The target is the flagellar protein FliJ from Zetaproteobacteria, possibly a single domain of it, and the binder is a 75-residue minibinder. Nothing here has been measured: every structure and every effect on binding comes from computational prediction.

Target sequence: MVQLSEQERNAVEAELAELNRQSQQLRGQQQHANQHITQLHRQRDQIMKQGNTASLLQAFNASLIEQQHVISIINNNIYQLEQQKQTILSRLKEACKTHHAYETVHHQEEHRQQRQMEMSSQRQLDDLIASRASARAASES

Starting design: STEEAIDGLAESIATVLVKVILQTGDPDKAVEKVAKKYGLDEDDDDDDDDDDEKKMKKLAKLIKKQAEKKLKKLQ

A model of the two together, with the target as the first chain:
């Protein structure tokens, strides 16, 4: 008998659900950090037009560099979270002897990952379109 | 518009300042480190009243005010 117990299956599903929740949180933080960088660039451009703002512009530049570091940390955390998901799926594969039980759980997680990648790609495109719209006019889609 | 830009920058720097205070446990050293990082540690030896220096002094005051507010929220 190589079937996972119902309790073991529920624990794996709960752990994957928690990792997916953390991934959504991190991607939200990434979006907010990108929006913050865009806002800092706009504010810096406003100050740049006034002249005699050299010290203030240097403070804006330092703030932009700091936000780039924040994004790098978020990106690394997303990467580490994805590695944790793969480790859990590997443990499930090693613990389960029946191909049907493994294939069912793995297929559900693959579908979830594919939807999330599609949403992330669509969001990146939407952010680009919104940024270009803001740069040309005050109109929003 | 200029006030909004300075206010937004102060918010960003105040967030960093609070983070450094929490990491070091030493508010005076945190203020010194952040001031050096963002170019806020220039002395008032220059009694020049130019607009850049006035804006930097306003920025420093806003950073302190916003950092104190953020720290109180954590209590």
């Amino acid at each position: 008998m190589v079937q996972l117990s119902e309790q073991e299956r529920n624990a794996v599903e709960a752990e994957l659900a928690e990792l997916n929740r953390q991934s959504q949180q991190l991607r939200g933080q990434q979006q907010h950090a990108n929006q913050h960088i865009t806002q800092l660039h706009r504010q810096r451009d406003q100050i740049m037009k006034q002249g005699n703002t050299a010290s203030l512009l240097q403070a804006f530049n330092a703030s932009l560099i700091e936000q780039q570091h924040v994004i790098s940390i978020i990106n690394n955390n997303i990467y580490q979270l994805e590695q944790q998901k793969q480790t859990i799926l590997s443990r499930l594969k090693e613990a389960c002897k029946t191909h049907h039980a493994y294939e069912t759980v793995h297929h559900q997680e693959e579908h979830r990952q594919q939807r999330q990648m599609e949403m992330s790609s669509q969001r990146q495109l939407d952010d680009l379109i919104a940024s270009r719209a803001s740069a040309r006019a005050a109109s929003e889609s | 518009s200029t006030e909004e830009a300075i206010d937004g920058l102060a918010e960003s720097i105040a967030t960093v300042l609070v983070k450094v205070i929490l990491q070091t446990g030493d508010p005076d050293k945190a203020v010194e480190k952040v001031a050096k990082k963002y170019g806020l540690d220039e002395d008032d030896d220059d009694d020049d009243d130019d607009d850049d220096e006035k804006k930097m002094k306003k920025l420093a005051k806003l950073i302190k005010k916003q950092a104190e507010k953020k720290l109180k929220k954590l209590q």

The starting design lies against a largely helical stretch of the target. On the binder's first helix, T2 and A5 meet target I47, I6 and L9 rest on target L56, A59 and F60, S12 hydrogen-bonds to target S63, and V16 touches target E66. On the second, K37 forms a salt bridge with target E66, and Y38 covers target A62 and S63. On the third, D52, K55 and M56 gather around target S55 and L56.

All mutations are in the binder, and each design is made from and compared with the parent, the best design up to that point.

Does K55N damage the interface with the target?

Result: No, it is predicted to benefit binding. Lysine and asparagine both lie against target L56 from the third helix, so the contacts do not explain the gain. A shorter, uncharged side chain may simply sit more easily beside a leucine. This design becomes the parent.

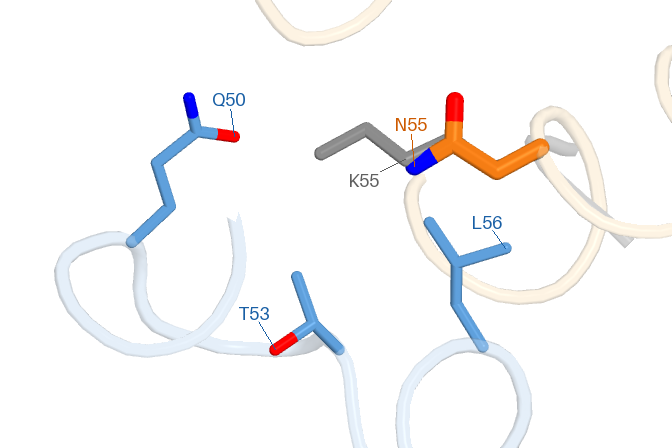
K55N near target Q50, T53 and L56, with the old side chain in gray, the new one in orange and target residues in blue. Here and below, any dashes link polar atoms that lie close in one sampled model; only those that persist from model to model count as bonds in the text.

Do S12N, D50F, D51M and N55H together strengthen or weaken the complex?

Result: They weaken it greatly in the prediction, leaving no reliable pose. In the parent, binder S12 hydrogen-bonds to target S63, N55 touches target L56, and D50 and D51 graze target N52. Crowding at position 12 or two hydrophobic side chains replacing aspartates could be responsible, but the effects cannot be separated.

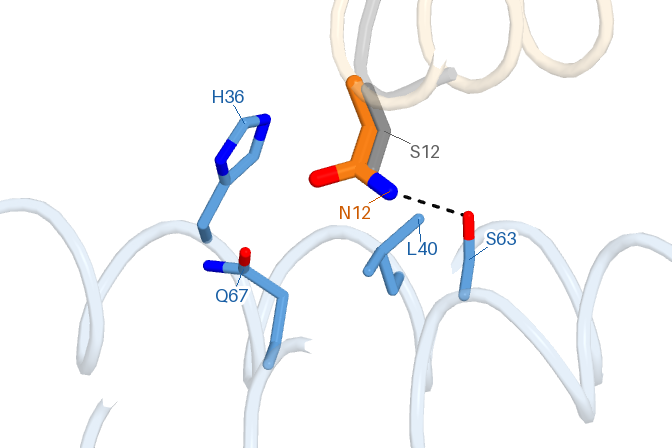
S12N beside target H36, L40, S63 and Q67.

Do E11D and Y38H leave the binder binding better or worse than the parent?

Result: Much worse, by prediction. Neither acid at position 11 keeps a steady target contact. Histidine at 38 meets target A59 and A62 where tyrosine met A62 and S63, the pose shifts, and binder V16 leaves target E66. The shift may account for the loss, though neither mutation can be blamed alone.

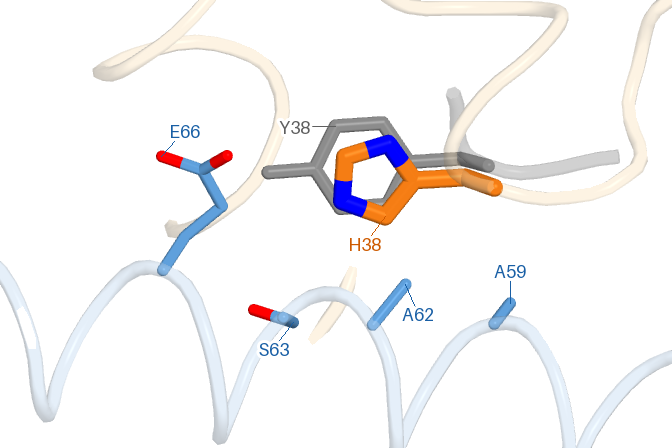
Y38H with target A59, A62, S63 and E66.

Statement: S12A with K19F would impair recognition of the target. True?

Result: Not true; recognition is predicted to improve. Alanine at 12 gives up the hydrogen bond to target S63, but nestles against H36 and L40 while its backbone bonds to Q67. Phenylalanine at 19 covers target V70 and I73, where lysine only brushed V70.

Binder V16 moves from target E66 to V70, and the backbones of binder E4 and G8 bond to target Q43 and Q39, although N55 draws away from target L56. The first helix seems better seated, with nonpolar side chains facing nonpolar surface. Both mutations are carried forward and share the credit.

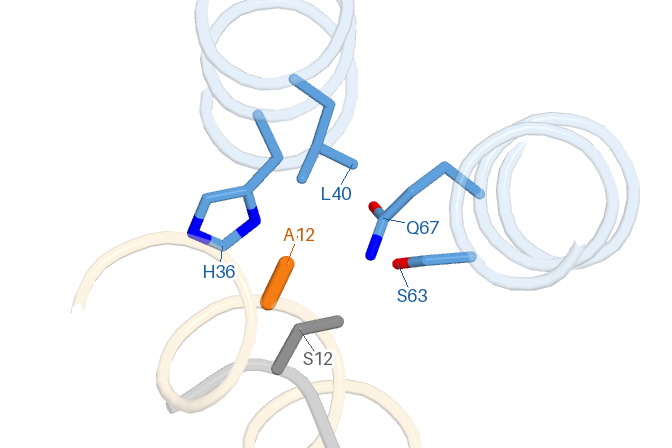
S12A among target H36, L40, S63 and Q67.

Does the design with E4H, G8L, E11N and V16S bind less well than the parent?

Result: Yes, far less well in the model. Leucine at 8 reaches target Q43 and I47, but the backbone bonds from binder positions 4 and 8 disappear, and N11 has no steady contact. Serine at 16 trades packing on target V70 for a hydrogen bond to Q67. Binder A12 also loses target H36 and Q67, and F19 loses I73, suggesting that added bulk at 8 or lost packing at 16 unseats the helix.

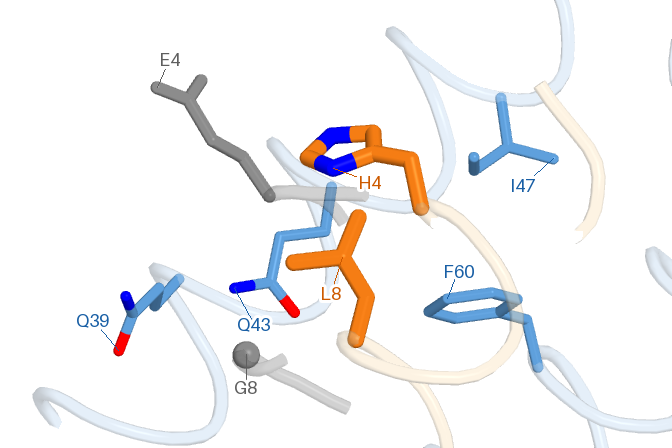
G8L and E4H near target Q39, Q43, I47 and F60.

Would L9S harm the interface?

Result: Yes, predicted binding suffers badly, and the binder has no dependable placement. The parent's L9 fills a hydrophobic patch formed by target L40, A59 and F60. Small, polar serine probably leaves that space unfilled.

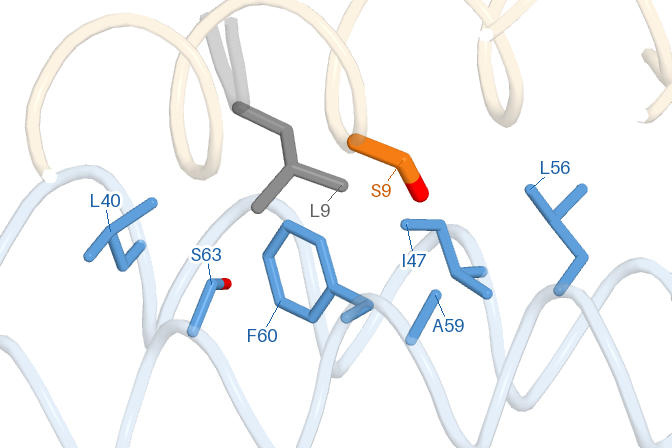
L9S facing target L40, I47, L56, A59, F60 and S63.

Is the complex strengthened or weakened by A5S, G8A, L9Q and Y38R?

Result: It is predicted to be much weaker, with no trustworthy pose. In the parent, binder A5 meets target Q43, I47 and F60, the G8 backbone bonds to Q39, and Y38 covers A59, A62 and S63. Three of the mutations bring polar or charged groups to largely nonpolar surface. L9Q is a likely contributor, given the effect of L9S.

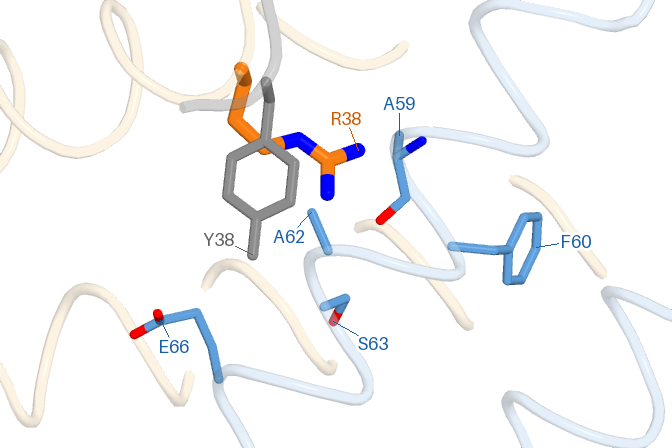
Y38R, laid onto the parent's pose, beside target A59, F60, A62, S63 and E66.

With A12R, V16P, K37R and D50Q, is binding better or worse than the parent's?

Result: Far worse, as computed, and the binder's position becomes uncertain. Arginine may be too large where binder A12 fits against target H36 and L40, and proline may distort the first helix where V16 meets target V70. The changes at 37, which pairs with target E66, and at 50, a loop residue beside target N52, are chemically milder, but none is tested alone here.

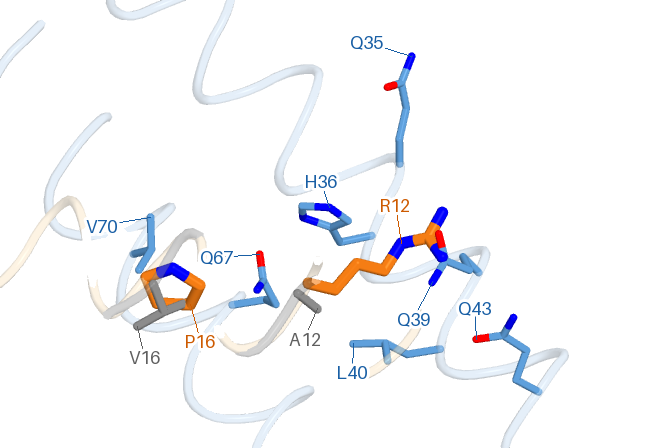
A12R and V16P, laid onto the parent's pose, near target H36, Q39, L40, Q67 and V70.

Statement: L9V would impair recognition of the target. True?

Result: True, predicted recognition falls sharply, and no convincing pose emerges. Valine is hydrophobic too, but is shorter and branches next to the backbone. The patch at target L40, A59 and F60 apparently needs leucine's reach or shape as well as its nonpolar character.

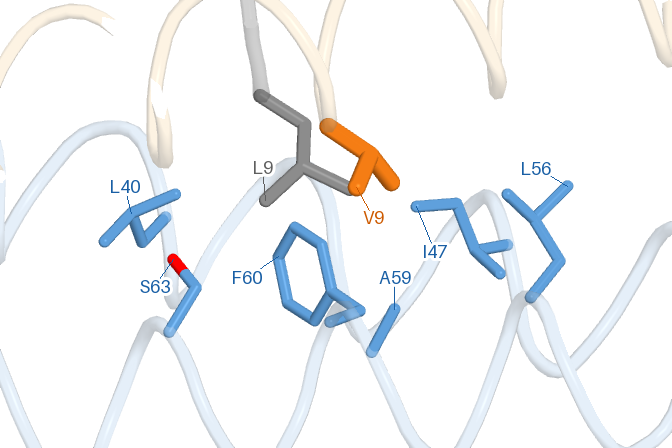
L9V opposite target L40, I47, L56, A59, F60 and S63.

Does the design carrying G8A and L9S bind less well than the parent?

Result: Yes, it is expected to bind much less well, again without a reliable pose. L9S alone has the same effect, so the methyl group added at position 8, next to target Q39, evidently cannot make up for the missing leucine.

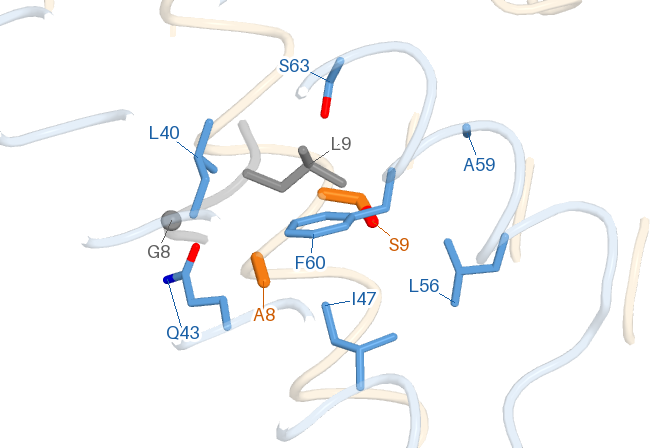
L9S and G8A with target L40, Q43, I47, A59 and F60.

Do I13R and N55Y damage the interface?

Result: Yes, modelled binding suffers. Binder I13 only skims target S63, whereas arginine presses against it and forms a salt bridge with E66. Tyrosine at 55 loses even the faint contact with target L56. Binder Y38 gains a hydrogen bond to target E66 but leaves A59 and A62, and G8 loses its bond to Q39. The new polar contacts may not repay the disturbance around them.

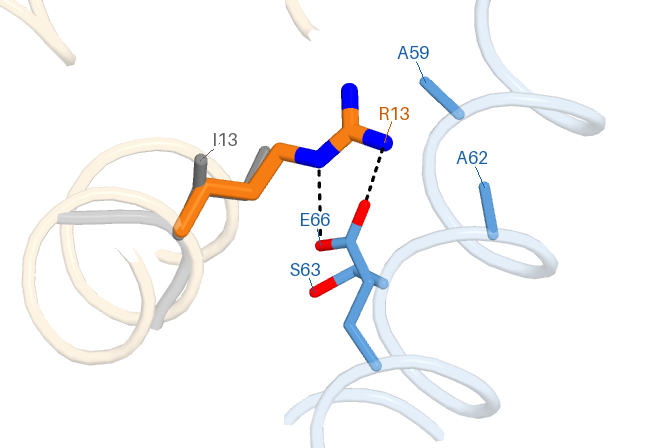
I13R alongside target A59, A62, S63 and E66.

Does Y38A strengthen or weaken the complex?

Result: Neither, according to the prediction. Tyrosine covers target A59, A62 and S63, while alanine hardly reaches the first two. Binder V16 picks up target E66 and F19 picks up I74, which may compensate. The ring looks dispensable, but the parent is kept.

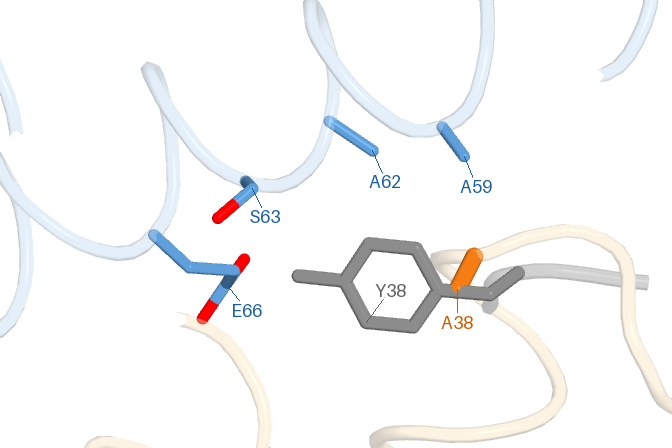
Y38A across from target A59, A62, S63 and E66.

With T15S, V20Y, K33R and Y38H, does the binder hold the target more or less tightly than the parent does?

Result: More tightly, in the prediction. Binder V20 and K33 make no steady target contact, but tyrosine at 20 lies on target H69 and V70 and hydrogen-bonds to E66, while arginine at 33 takes over the E66 salt bridge from binder K37. Histidine at 38 touches target A62, S63 and E66, and serine at 15 has less contact with target H36 than threonine does.

Binder F19 also extends to target I74. The broader coverage around E66 and V70 plausibly explains the gain, though no mutation is isolated. Y38H also appears in the much weaker design with E11D, so its setting seems to matter. All four pass into the new parent.

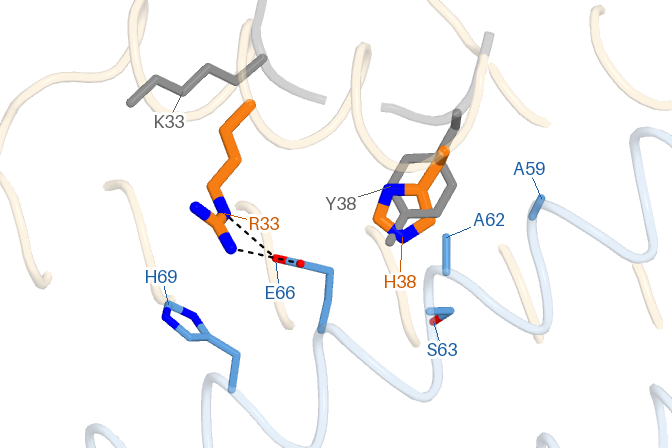
Y38H and K33R around target A62, S63, E66 and H69.

Statement: A5K, E11R, F19Y and H38Q would impair recognition of the target. True?

Result: True, recognition is predicted to decline. Lysine at 5 reaches target Q43, Q46 and I47 but gives up alanine's contact with F60, and nearby binder T2 and E4 lose their hydrogen bonds to target Q50 and Q43. Glutamine at 38 drops target E66, while positions 11 and 19 keep their contacts. The long lysine may displace the start of the helix, although the other mutations could contribute.

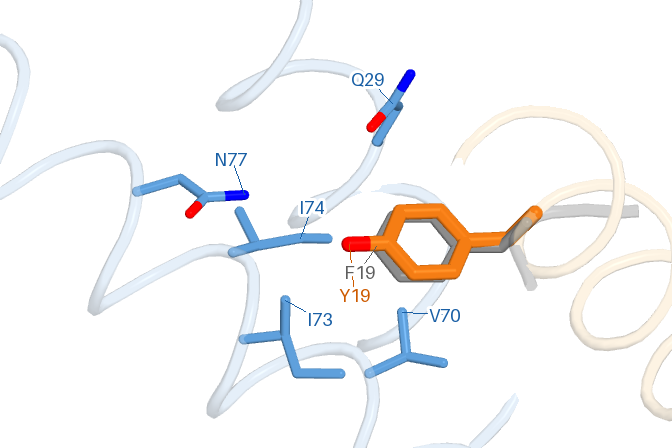
F19Y against target V70, I73, I74 and N77.

Does the G8A and K37N design bind less well than the parent?

Result: No, it is predicted to bind about as well. Alanine at 8 touches target Q39 in place of glycine's backbone bond, and asparagine at 37 hydrogen-bonds to target E66, which lysine rests against. The bond to target Q43 passes from binder E4 to A5. These exchanges seem to balance, and neither mutation is kept.

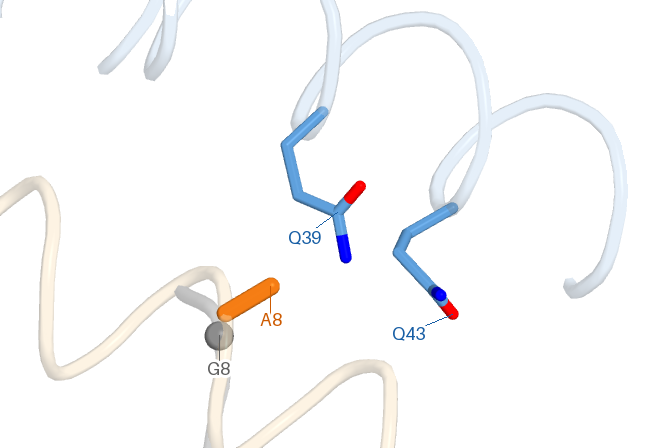
G8A next to target Q39 and Q43.

Is K37R harmful to the interface?

Result: No, binding is expected to hold. Arginine keeps lysine's contact with target E66 and adds a salt bridge. Binder R33 already pairs with that glutamate, so a second partner probably offers little. The parent stays.

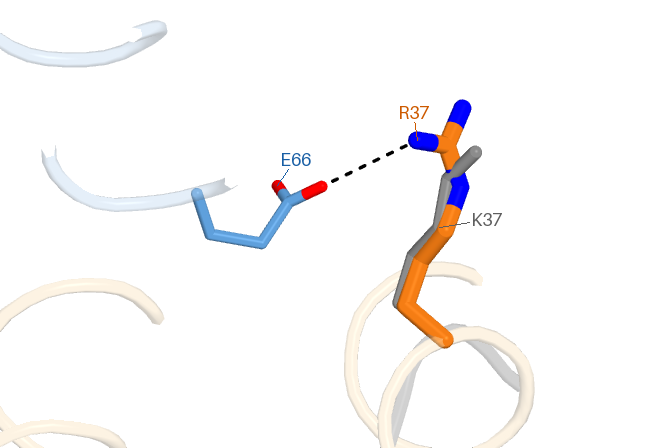
K37R beside target E66.

Does R33K make the complex stronger or weaker?

Result: Neither; predicted binding is about level. Lysine at 33 loses the salt bridge to target E66, but binder K37 takes it up again. Either position can apparently supply the charge, so the earlier gain is unlikely to rest on K33R. The parent is retained.

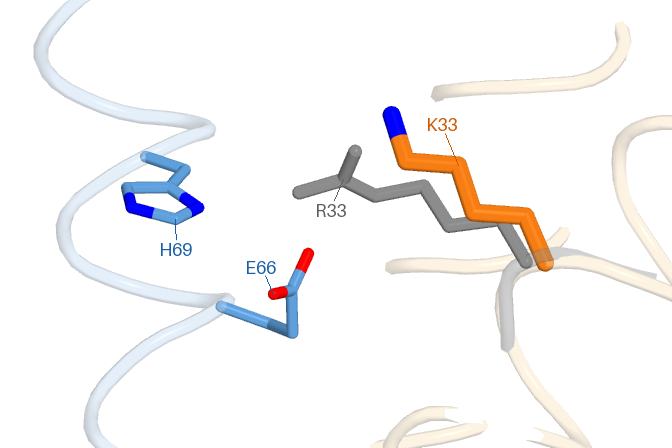
R33K near target E66 and H69.

Do A12S, S15T, R33E and H38Y leave binding better or worse than the parent's?

Result: Worse, as modelled. Serine at 12 keeps alanine's contacts and adds a hydrogen bond to target H36, which position 15 still only grazes. Glutamate at 33 loses target E66, though binder K37 restores the bridge. Tyrosine at 38 swaps target E66 for A59, and binder E4 loses its bond to target Q43. A hydroxyl beside target L40 or a negative charge near E66 may be the cost, but the contacts do not settle it.

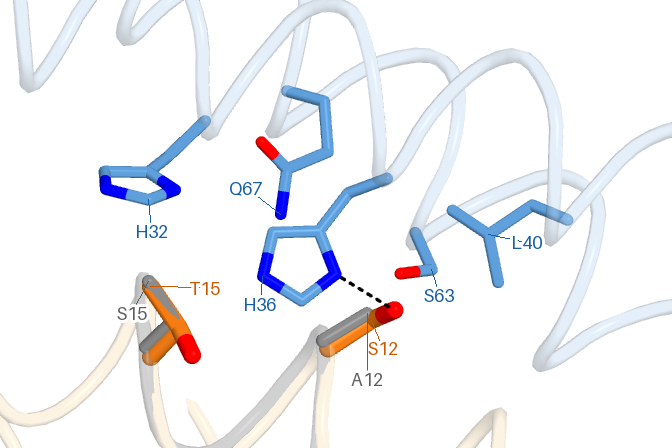
A12S and S15T near target H32, H36, L40, S63 and Q67.

The best design overall carries S12A, T15S, K19F, V20Y, K33R, Y38H and K55N. It is predicted to bind far better than the starting design, and its interface is modelled with confidence.

Final design: STEEAIDGLAEAIASVLVFYILQTGDPDKAVERVAKKHGLDEDDDDDDDDDDEKNMKKLAKLIKKQAEKKLKKLQ

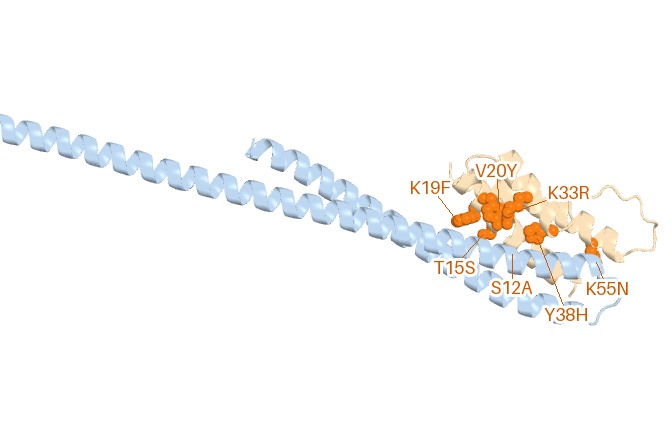
The whole final complex, with the target in pale blue, the binder in pale orange and side chains that differ from the start as orange spheres.

The predictions favor a binder whose first helix lies close along the target. The clearest requirement is leucine at binder position 9, against target A59 and F60. Evidence from combined mutations also favors alanine at 5 and 12, glycine or alanine at 8, valine at 16, and aromatic side chains at 19 and 20 to cover target H69, V70, I73 and I74.

One positive partner for target E66, from binder 33 or 37, appears sufficient, and position 38 does not need a large ring. At the other end, the favored design has asparagine at 55 and keeps D52 and M56 against target S55 and L56, though those two are never varied.

The predictions argue against shortening L9 or making it polar and, less directly, against bulk at 5, 8 or 12, proline in the first helix, and extra salt bridges or hydrogen bonds that come at the expense of close packing.